Q: What is the target, and where does the binder sit on it?

A: It is MacB, a macrolide export ATP-binding/permease protein from Bacillota. The site spans helices, strands and loops, mixing hydrophobic side chains with charged and polar ones. All structures and changes in binding described here are predicted, not measured.

Q: The target sequence is: MIKLQGINKYYTSGEEKLHALIDVDLEIDKGEFLAIMGPSGSGKSTMIKILGLLDKKFQGNYFLNDKEVKSLSDDLLSNLRNEKIGFVFQDFNLIDRLTIKENIELPMLYSGKGIKETKNKVVELLEKVKLIDKINKYPKQLSGGQQQRISIVRSLVNNPEIIIADEPTGALDSKTSEEIIDIFNELNKEGITIILITHDINIARHAKRIVKIFDGQLKEDKNEV

The starting design, a 63-residue minibinder, is: DEEEENLELFRELAQFLFKEAGFMSIEEVDRKIVKYFKELGLKVSTKKKRQKVIKEEYKKFFQ

The predicted pose of the binder on its target:
């Protein structure tokens, strides 16, 4: 599904030049549940942006379903990302002035689909996470765990093949974190590829495969817990 | 006022599109959000004000 070959990423900001990713190779199979672990400053954020097709300024090759994607135009990358990839963020990234329904429908802005075309999907997904009664509420009326479930629902509205989850439980207590991880496990059992980025081993161990990133280099952890 | 509130929502939508879509042009972001405002029945600010907001958000994300 995903293949990274010889990925190198440099940043030049102000006076510093940073080699953020160093000769990174990674293959991710369809239907995998993969965790990428590393501390702050290790290159996790850079990996998320590259894997998520949010940054195409890198050296090396990226193949998605055997197609090289780095050379695609900005419009084609945006369409591919919107079609294939769902994102879940630690900060939920919900717009407070929009209702829950309106937040879930936002990915339609990329695809050109009408709001009517997703209405049944929004209701179906909200019922699945037991939040249909919140459909006309606003983000500030929900708990952090409820907001994260809404963020997951939004990531699913376009039927993605891949979910990239960046510290999805980092703002949640341990009980709520387990509930969120159970949702990812269910999605993975349905065939969705999960790429989980975390610094917490207790979260990462839910994945079938763990890779570590340190100082811009990937090292596969052969600890199969 | 309503215009100021609508312009701030426009900014938040631009942030969302850049974070989720990435490489969309400033003109494409503007067209998509204006279309969405019309679907919601919201008043749309002048193109000059909208373009300023989009450019500010683009810089935060891609620079």
């Amino acid at each position: 599904m995903i293949k990274l070959q010889g990925i190198n990423k440099y940043y030049t900001s102000g006076e510093e030049k940073l080699h953020a990713l160093i000769d990174v190779d990674l293959e991710i199979d369809k239907g995998e549940f993969l965790a990428i672990m590393g501390p702050s400053g290790s290159g996790k954020s850079t990996m998320i942006k590259i894997l998520g097709l949010l940054d195409k300024k890198f050296q090396g090759n990226y193949f998605l379903n055997d197609k090289e994607v780095k050379s695609l135009s900005d419009d084609l990358l945006s369409n591919l990302r919107n079609e294939k990839i769902g994102f879940v963020f630690q900060d939920f990234n919900l717009i407070d002035r929009l209702t829950i329904k309106e937040n879930i429908e936002l990915p339609m802005l990329y695809s050109g689909k009408g709001i009517k075309e997703t209405k049944n999907k929004v209701v179906e997904l909200l019922e699945k996470v037991k939040l249909i009664d919140k459909i006309n509420k606003y983000p500030k009326q929900l708990s952090g765990g409820q907001q994260q479930r809404i963020s997951i629902v939004r990531s699913l509205v376009n039927n993605p093949e891949i979910i990239i989850a960046d510290e999805p439980t980092g703002a949640l207590d341990s009980k709520t974190s387990e509930e969120i991880i159970d949702i990812f496990n269910e999605l993975n059992k349905e065939g969705i590829t999960i790429i989980l980025i975390t610094h917490d081993i207790n979260i990462a161990r839910h994945a079938k495969r763990i890779v570590k990133i340190f100082d811009g280099q990937l090292k596969e952890d052969k600890n199969e817990v | 006022d309503e215009e100021e509130e609508n312009l701030e929502l426009f900014r938040e939508l631009a942030q969302f599109l850049f974070k989720e879509a990435g490489f969309m042009s400033i003109e494409e972001v503007d067209r998509k959000i204006v279309k969405y405002f019309k679907e919601l029945g919201l008043k749309v600010s002048t193109k000059k004000k909208r373009q300023k907001v989009i450019k500010e958000e683009y810089k935060k994300f891609f620079q």

How do they meet?

A: Mostly through the binder's first helix, whose L9, E12, L13, F16 and L17 lie along a target surface that includes I95, L98, L106, L109 and Y110. Binder K19 and E20 sit by target F89, and the second helix contributes K32 and Y36.

Q: Each step modifies the working design, the best so far. Should E8→D + G22→Q be considered a downgrade from the start?

A: Yes, a predicted downgrade. Binder E8, in the first helix, has no steady contact, and D8 only grazes target R97. Loop residue G22 brushes target L54 and R81, whereas Q22 rests against L54. The second helix also gains contacts, so the contacts do not explain the loss. The loop may need glycine's backbone freedom.

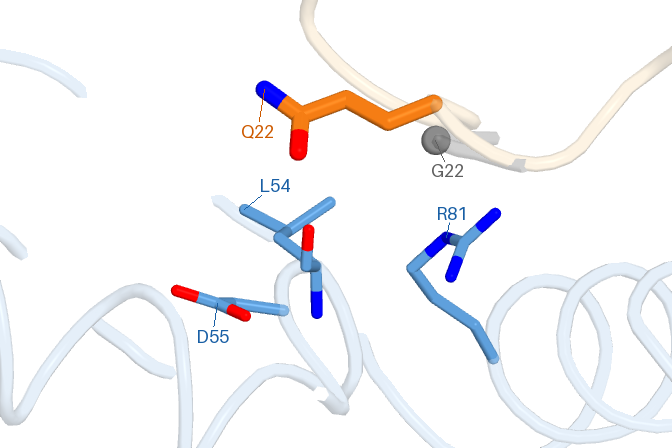
G22→Q is shown near target L54, D55 and R81, with the old residue gray, the new one orange and the target's residues blue. The close-ups each come from a single predicted structure, whose polar contacts are dashed; the text counts only contacts that most of the models share.

Q: Does G22→E + M24→L leave affinity intact?

A: No, predicted affinity drops. Binder E22 brings a negative charge close to target D55, a plausible source of repulsion that glycine avoids. In the same loop, L24 only skims target S78, as methionine does. Binder E5 also loses its backbone hydrogen bond with target R97.

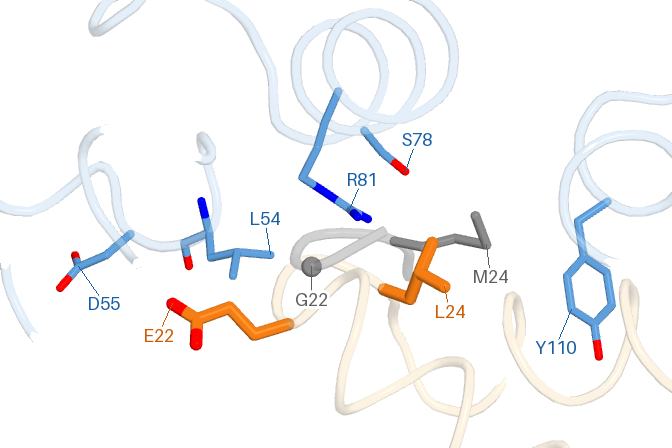
G22→E + M24→L is shown near target L54, D55, S78, R81 and Y110.

Q: Could L9→E + E20→N give the binder a tighter hold?

A: No, a far looser hold is predicted. In the starting helix, L9 lies against target R97 and L98, and E20 against target F87 and F89. The variant cannot be placed reliably, so there are no new contacts to compare. Putting a charge where leucine meets a hydrophobic neighbor may contribute.

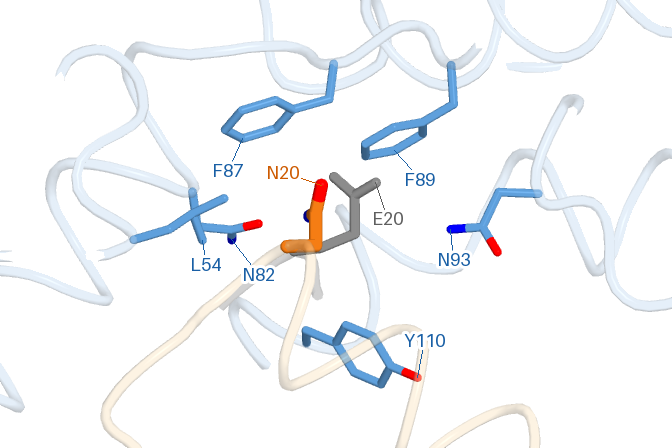
E20→N is shown near target F87, F89, N93 and Y110.

Q: Would K19→R + A21→G count as a downgrade?

A: No, it is a predicted upgrade and becomes the working design. Near the end of the first helix, R19 keeps lysine's packing with target F89 and N93 and its salt bridge to D91, and adds a hydrogen bond to N93. Arginine's broad, charged tip is well suited to sharing partners. Binder A21 only brushes target R81 and Y110, while G21 makes a backbone hydrogen bond to Y110. Either replacement could supply the gain.

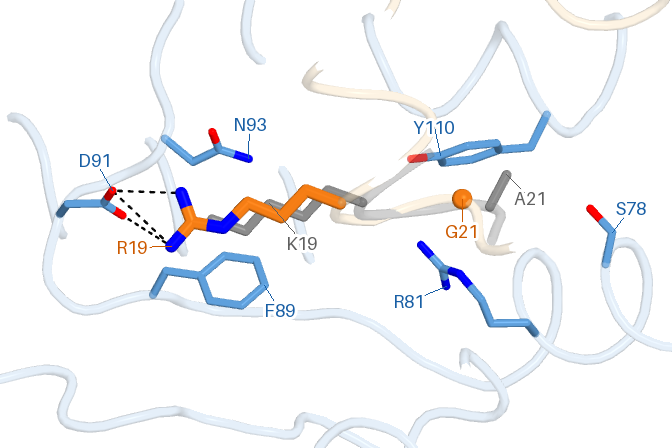
K19→R + A21→G is shown near target R81, F89, D91, N93 and Y110.

Q: Is affinity unchanged by E5→R + E20→F?

A: No, predicted affinity actually increases, and both replacements are carried forward. In the working design, E20 touches target F89, hydrogen-bonds with R81 and N93, and forms a salt bridge with R154. F20 trades those polar links for packing against target F87, F89, N93 and Y110, suggesting that this aromatic cluster suits a ring. Earlier in the helix, R5 keeps the backbone hydrogen bond with target R97 despite their like charges. Neither replacement is tested alone.

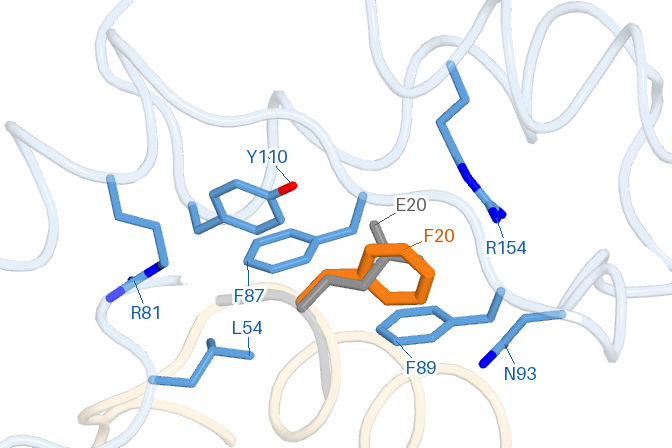
E20→F is shown near target F87, F89, N93, Y110 and R154.

Q: Might R19→M + Y36→K tighten the hold?

A: No, the modelled hold loosens. Binder M19 lies against target F89 and N93 but cannot form arginine's salt bridge to D91, a likely cost. On the second helix, K36 touches target L109 just as tyrosine does, though losing the ring may matter too.

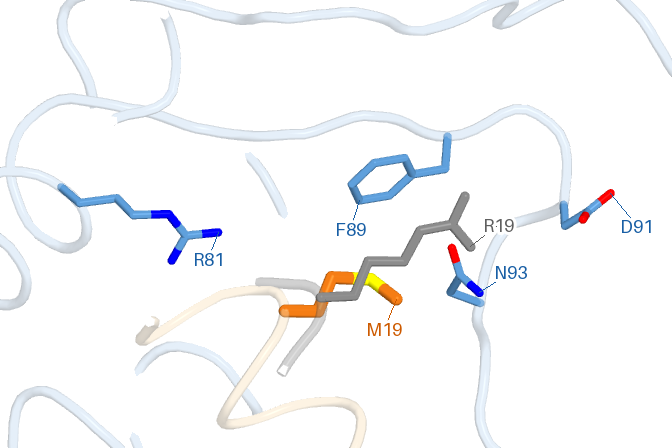
R19→M is shown near target R81, F89, D91 and N93.

Q: Is E12→S + F20→K a downgrade from the working design?

A: Yes, a computed downgrade. Binder S12 retains glutamate's contact with target I95. K20 still reaches target F87 and Y110 and gains a backbone hydrogen bond with R81, but gives up F89 and N93. A flexible, charged chain probably fills this aromatic site less well than phenylalanine.

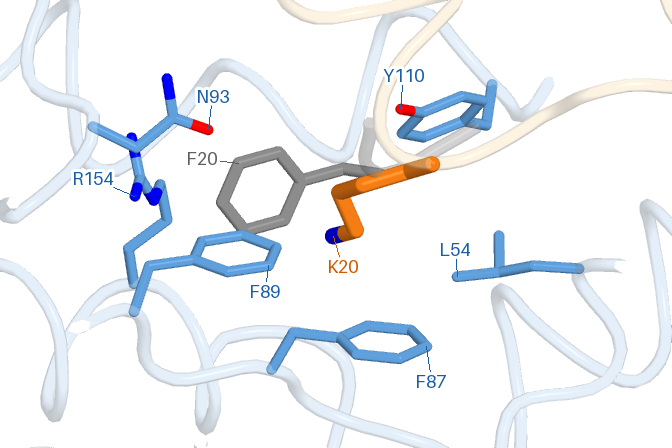
F20→K is shown near target F87, F89, N93, Y110 and R154.

Q: Does affinity survive G21→E + F23→L intact?

A: No, it is predicted to fall. Binder F23, in the loop, spreads over target L53 through K56, D74 and L77. L23 keeps only D74 from that patch, adding a backbone hydrogen bond with S78. Binder E21 exchanges glycine's backbone bond with target R81 for bonds with S78 and N82 and packing against N82 and Y110. The lost ring coverage may outweigh these additions.

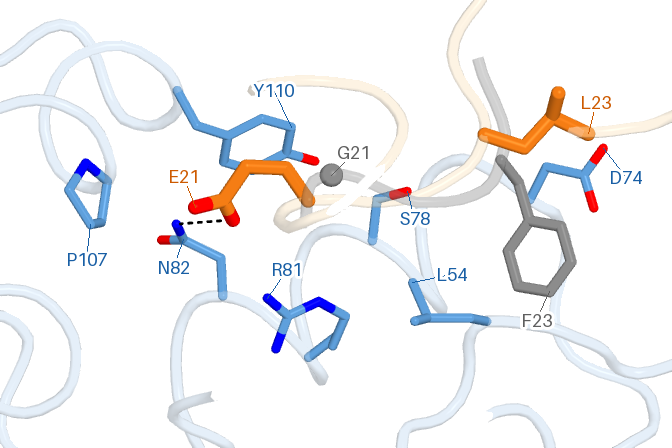
G21→E + F23→L is shown near target L54, D74, S78, R81, N82 and Y110.

Q: Could L13→Y + F16→N strengthen the grip?

A: No, the predicted grip is much weaker. In the first helix, F16 nestles against target L106, P107, Y110 and R154, while the smaller, polar N16 reaches only I95 and L106. Binder position 13 shifts from target I95 to L98 and L106. Losing the phenylalanine ring is a plausible cause, although the bulkier tyrosine may share the blame.

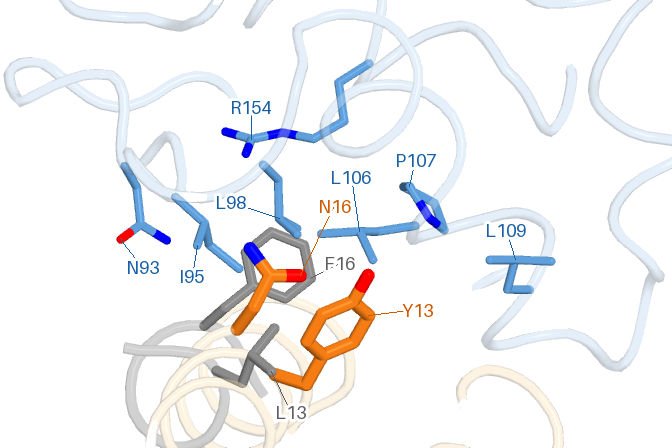
L13→Y + F16→N is shown near target I95, L98, L106, P107 and R154.

Q: Should R19→W + G22→E be regarded as a downgrade?

A: Yes, a large one in the predictions. Binder W19 stays against target F89 but forfeits the D91 salt bridge, and neighboring binder F20 loses target N93. E22 rests on target L54, which glycine merely brushes. The result fits a preference for positive charge at 19, glycine at 22, or both.

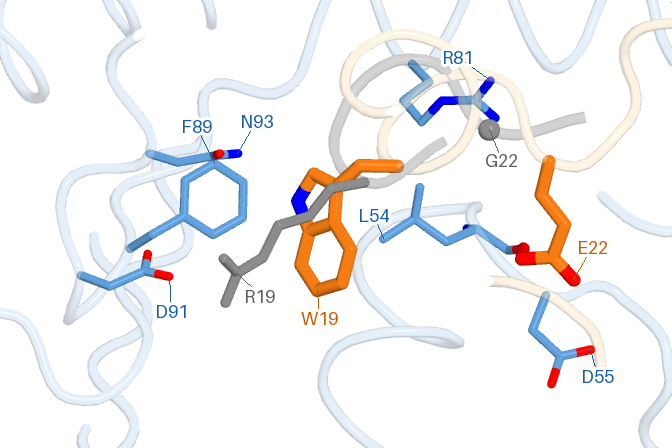
R19→W + G22→E is shown near target L54, D55, F89, D91 and N93.

Q: Does L13→M + R19→V preserve affinity?

A: No, computed affinity drops sharply. Binder M13 only grazes target I95 and L106, where leucine sits against I95. V19 keeps target F89 but has no charge to offer D91, and valine generally favors helices less than arginine. Binder F16 and L17 also lose target Y110, suggesting that the helix seats differently.

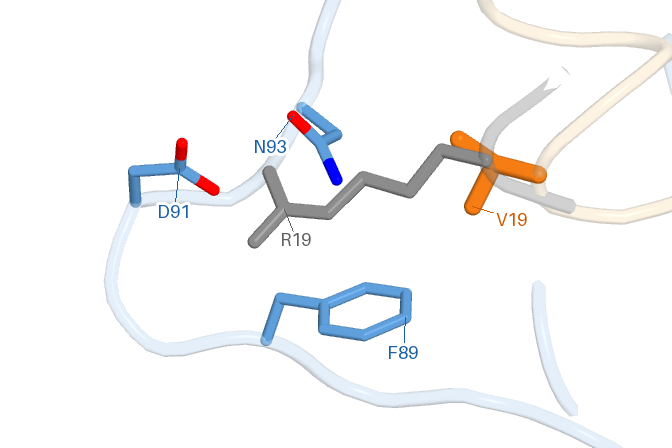
R19→V is shown near target F89, D91 and N93.

Q: Could E2→M + L9→I give a firmer hold?

A: No, a much looser one is expected. Binder position 2 has no steady contact either way. L9 touches target R97 and L98, but I9 keeps only R97, and binder R5 loses its backbone hydrogen bond there. Isoleucine branches closer to the backbone, so shape may matter here as well as hydrophobicity.

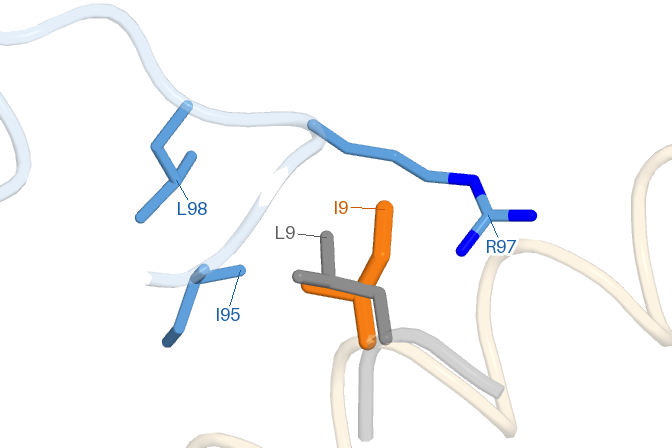
L9→I is shown near target I95, R97 and L98.

Q: Would L17→I + V44→A be a downgrade?

A: No, a predicted upgrade, and the pair joins the working design. In the first helix, L17 touches target L109 and Y110. I17 keeps only L109, while binder M24 picks up Y110 and binder K32 loses a hydrogen bond to the L109 backbone. Binder position 44, in a loop, has no steady target contact before or after. These contacts do not clearly explain the gain.

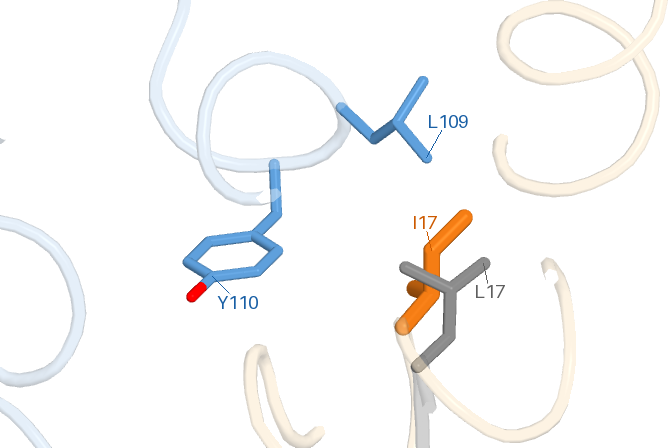
L17→I is shown near target L109 and Y110.

Q: Is affinity intact after L13→I + F16→S?

A: No, predicted affinity falls steeply. Binder S16 offers a hydrogen bond to target Y110 in place of phenylalanine's broad packing, and I13 only skims target I95 and L109, giving up leucine's closer fit to I95. A polar bond seems poor compensation for so much hydrophobic contact.

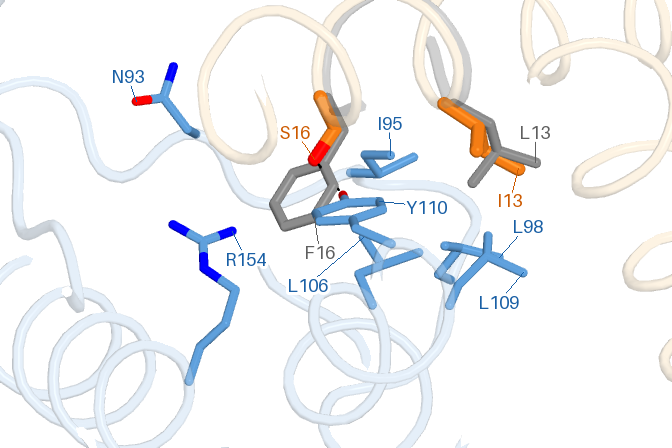
L13→I + F16→S is shown near target I95, L106, L109, Y110 and R154.

Q: Might L13→F + I17→L hold the target more tightly?

A: No, the modelled hold is far looser. Binder F13 extends beyond target I95 to L98, L106 and L109, and L17 regains target Y110. Meanwhile binder M24 loses target Y110, and binder Y36 loses target L106. The larger ring may crowd its neighbors, but its effect cannot be separated from the reversal at 17.

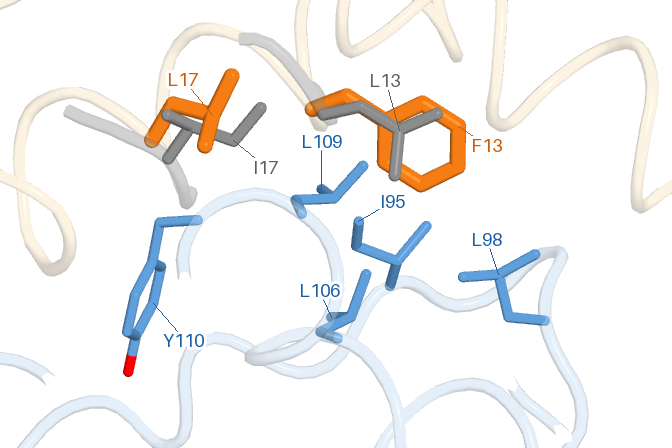
L13→F + I17→L is shown near target I95, L98, L106, L109 and Y110.

Q: Should L13→D + F16→H be considered a downgrade?

A: Yes, a severe predicted downgrade, with no trustworthy placement on the target. Binder L13 and F16 normally cover a largely hydrophobic patch including target I95, L106 and P107. Burying a charged aspartate and a more polar ring there is probably costly.

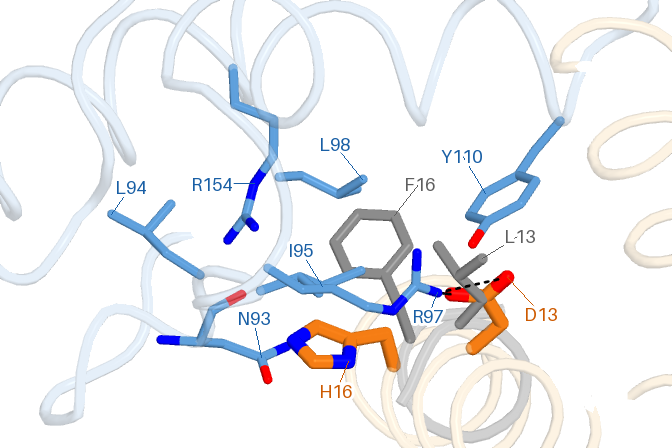
L13→D + F16→H is shown near target I95, L98, Y110 and R154.

Q: Which design comes out best overall?

A: The one carrying E5→R + L17→I + K19→R + E20→F + A21→G + V44→A. It is predicted to bind far better than the start, with a confidently modelled interface. Its sequence is: DEEERNLELFRELAQFIFRFGGFMSIEEVDRKIVKYFKELGLKASTKKKRQKVIKEEYKKFFQ

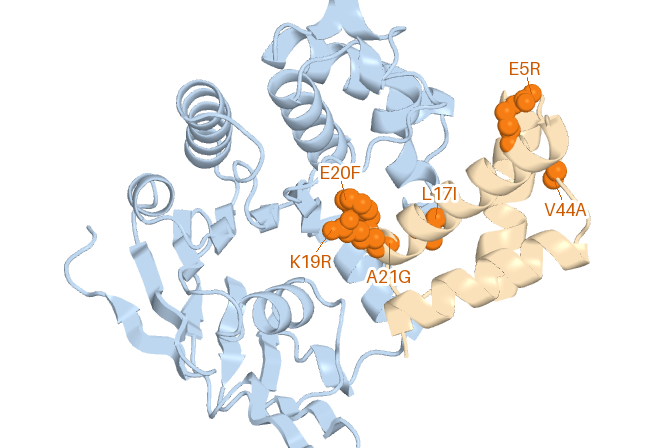
The final complex is shown with the target pale blue, the binder pale orange and side chains that differ from the start as orange spheres.

Q: What does this target want from a binder?

A: The predictions favor a helix with a closely fitted hydrophobic face: L9 against target R97 and L98, L13 against target I95, and I17 against target L109. They favor phenylalanine at binder positions 16 and 20, the former over target L106 and P107, the latter by F87 and F89, and both reaching Y110 and R154. Beside these, arginine at 19 pairs with target D91 and hydrogen-bonds to N93. Glycines at binder 21 and 22, followed by F23, appear to suit the exit from the helix, while Y36 adds packing from the second helix.

The predictions disfavor uncharged residues at 19, polar substitutes for F16 or F20, and an acid at 22 near target D55. Even hydrophobic substitutes for L9 or L13 appear only in much poorer designs. Because every replacement comes paired with another, these preferences for individual positions remain inferences.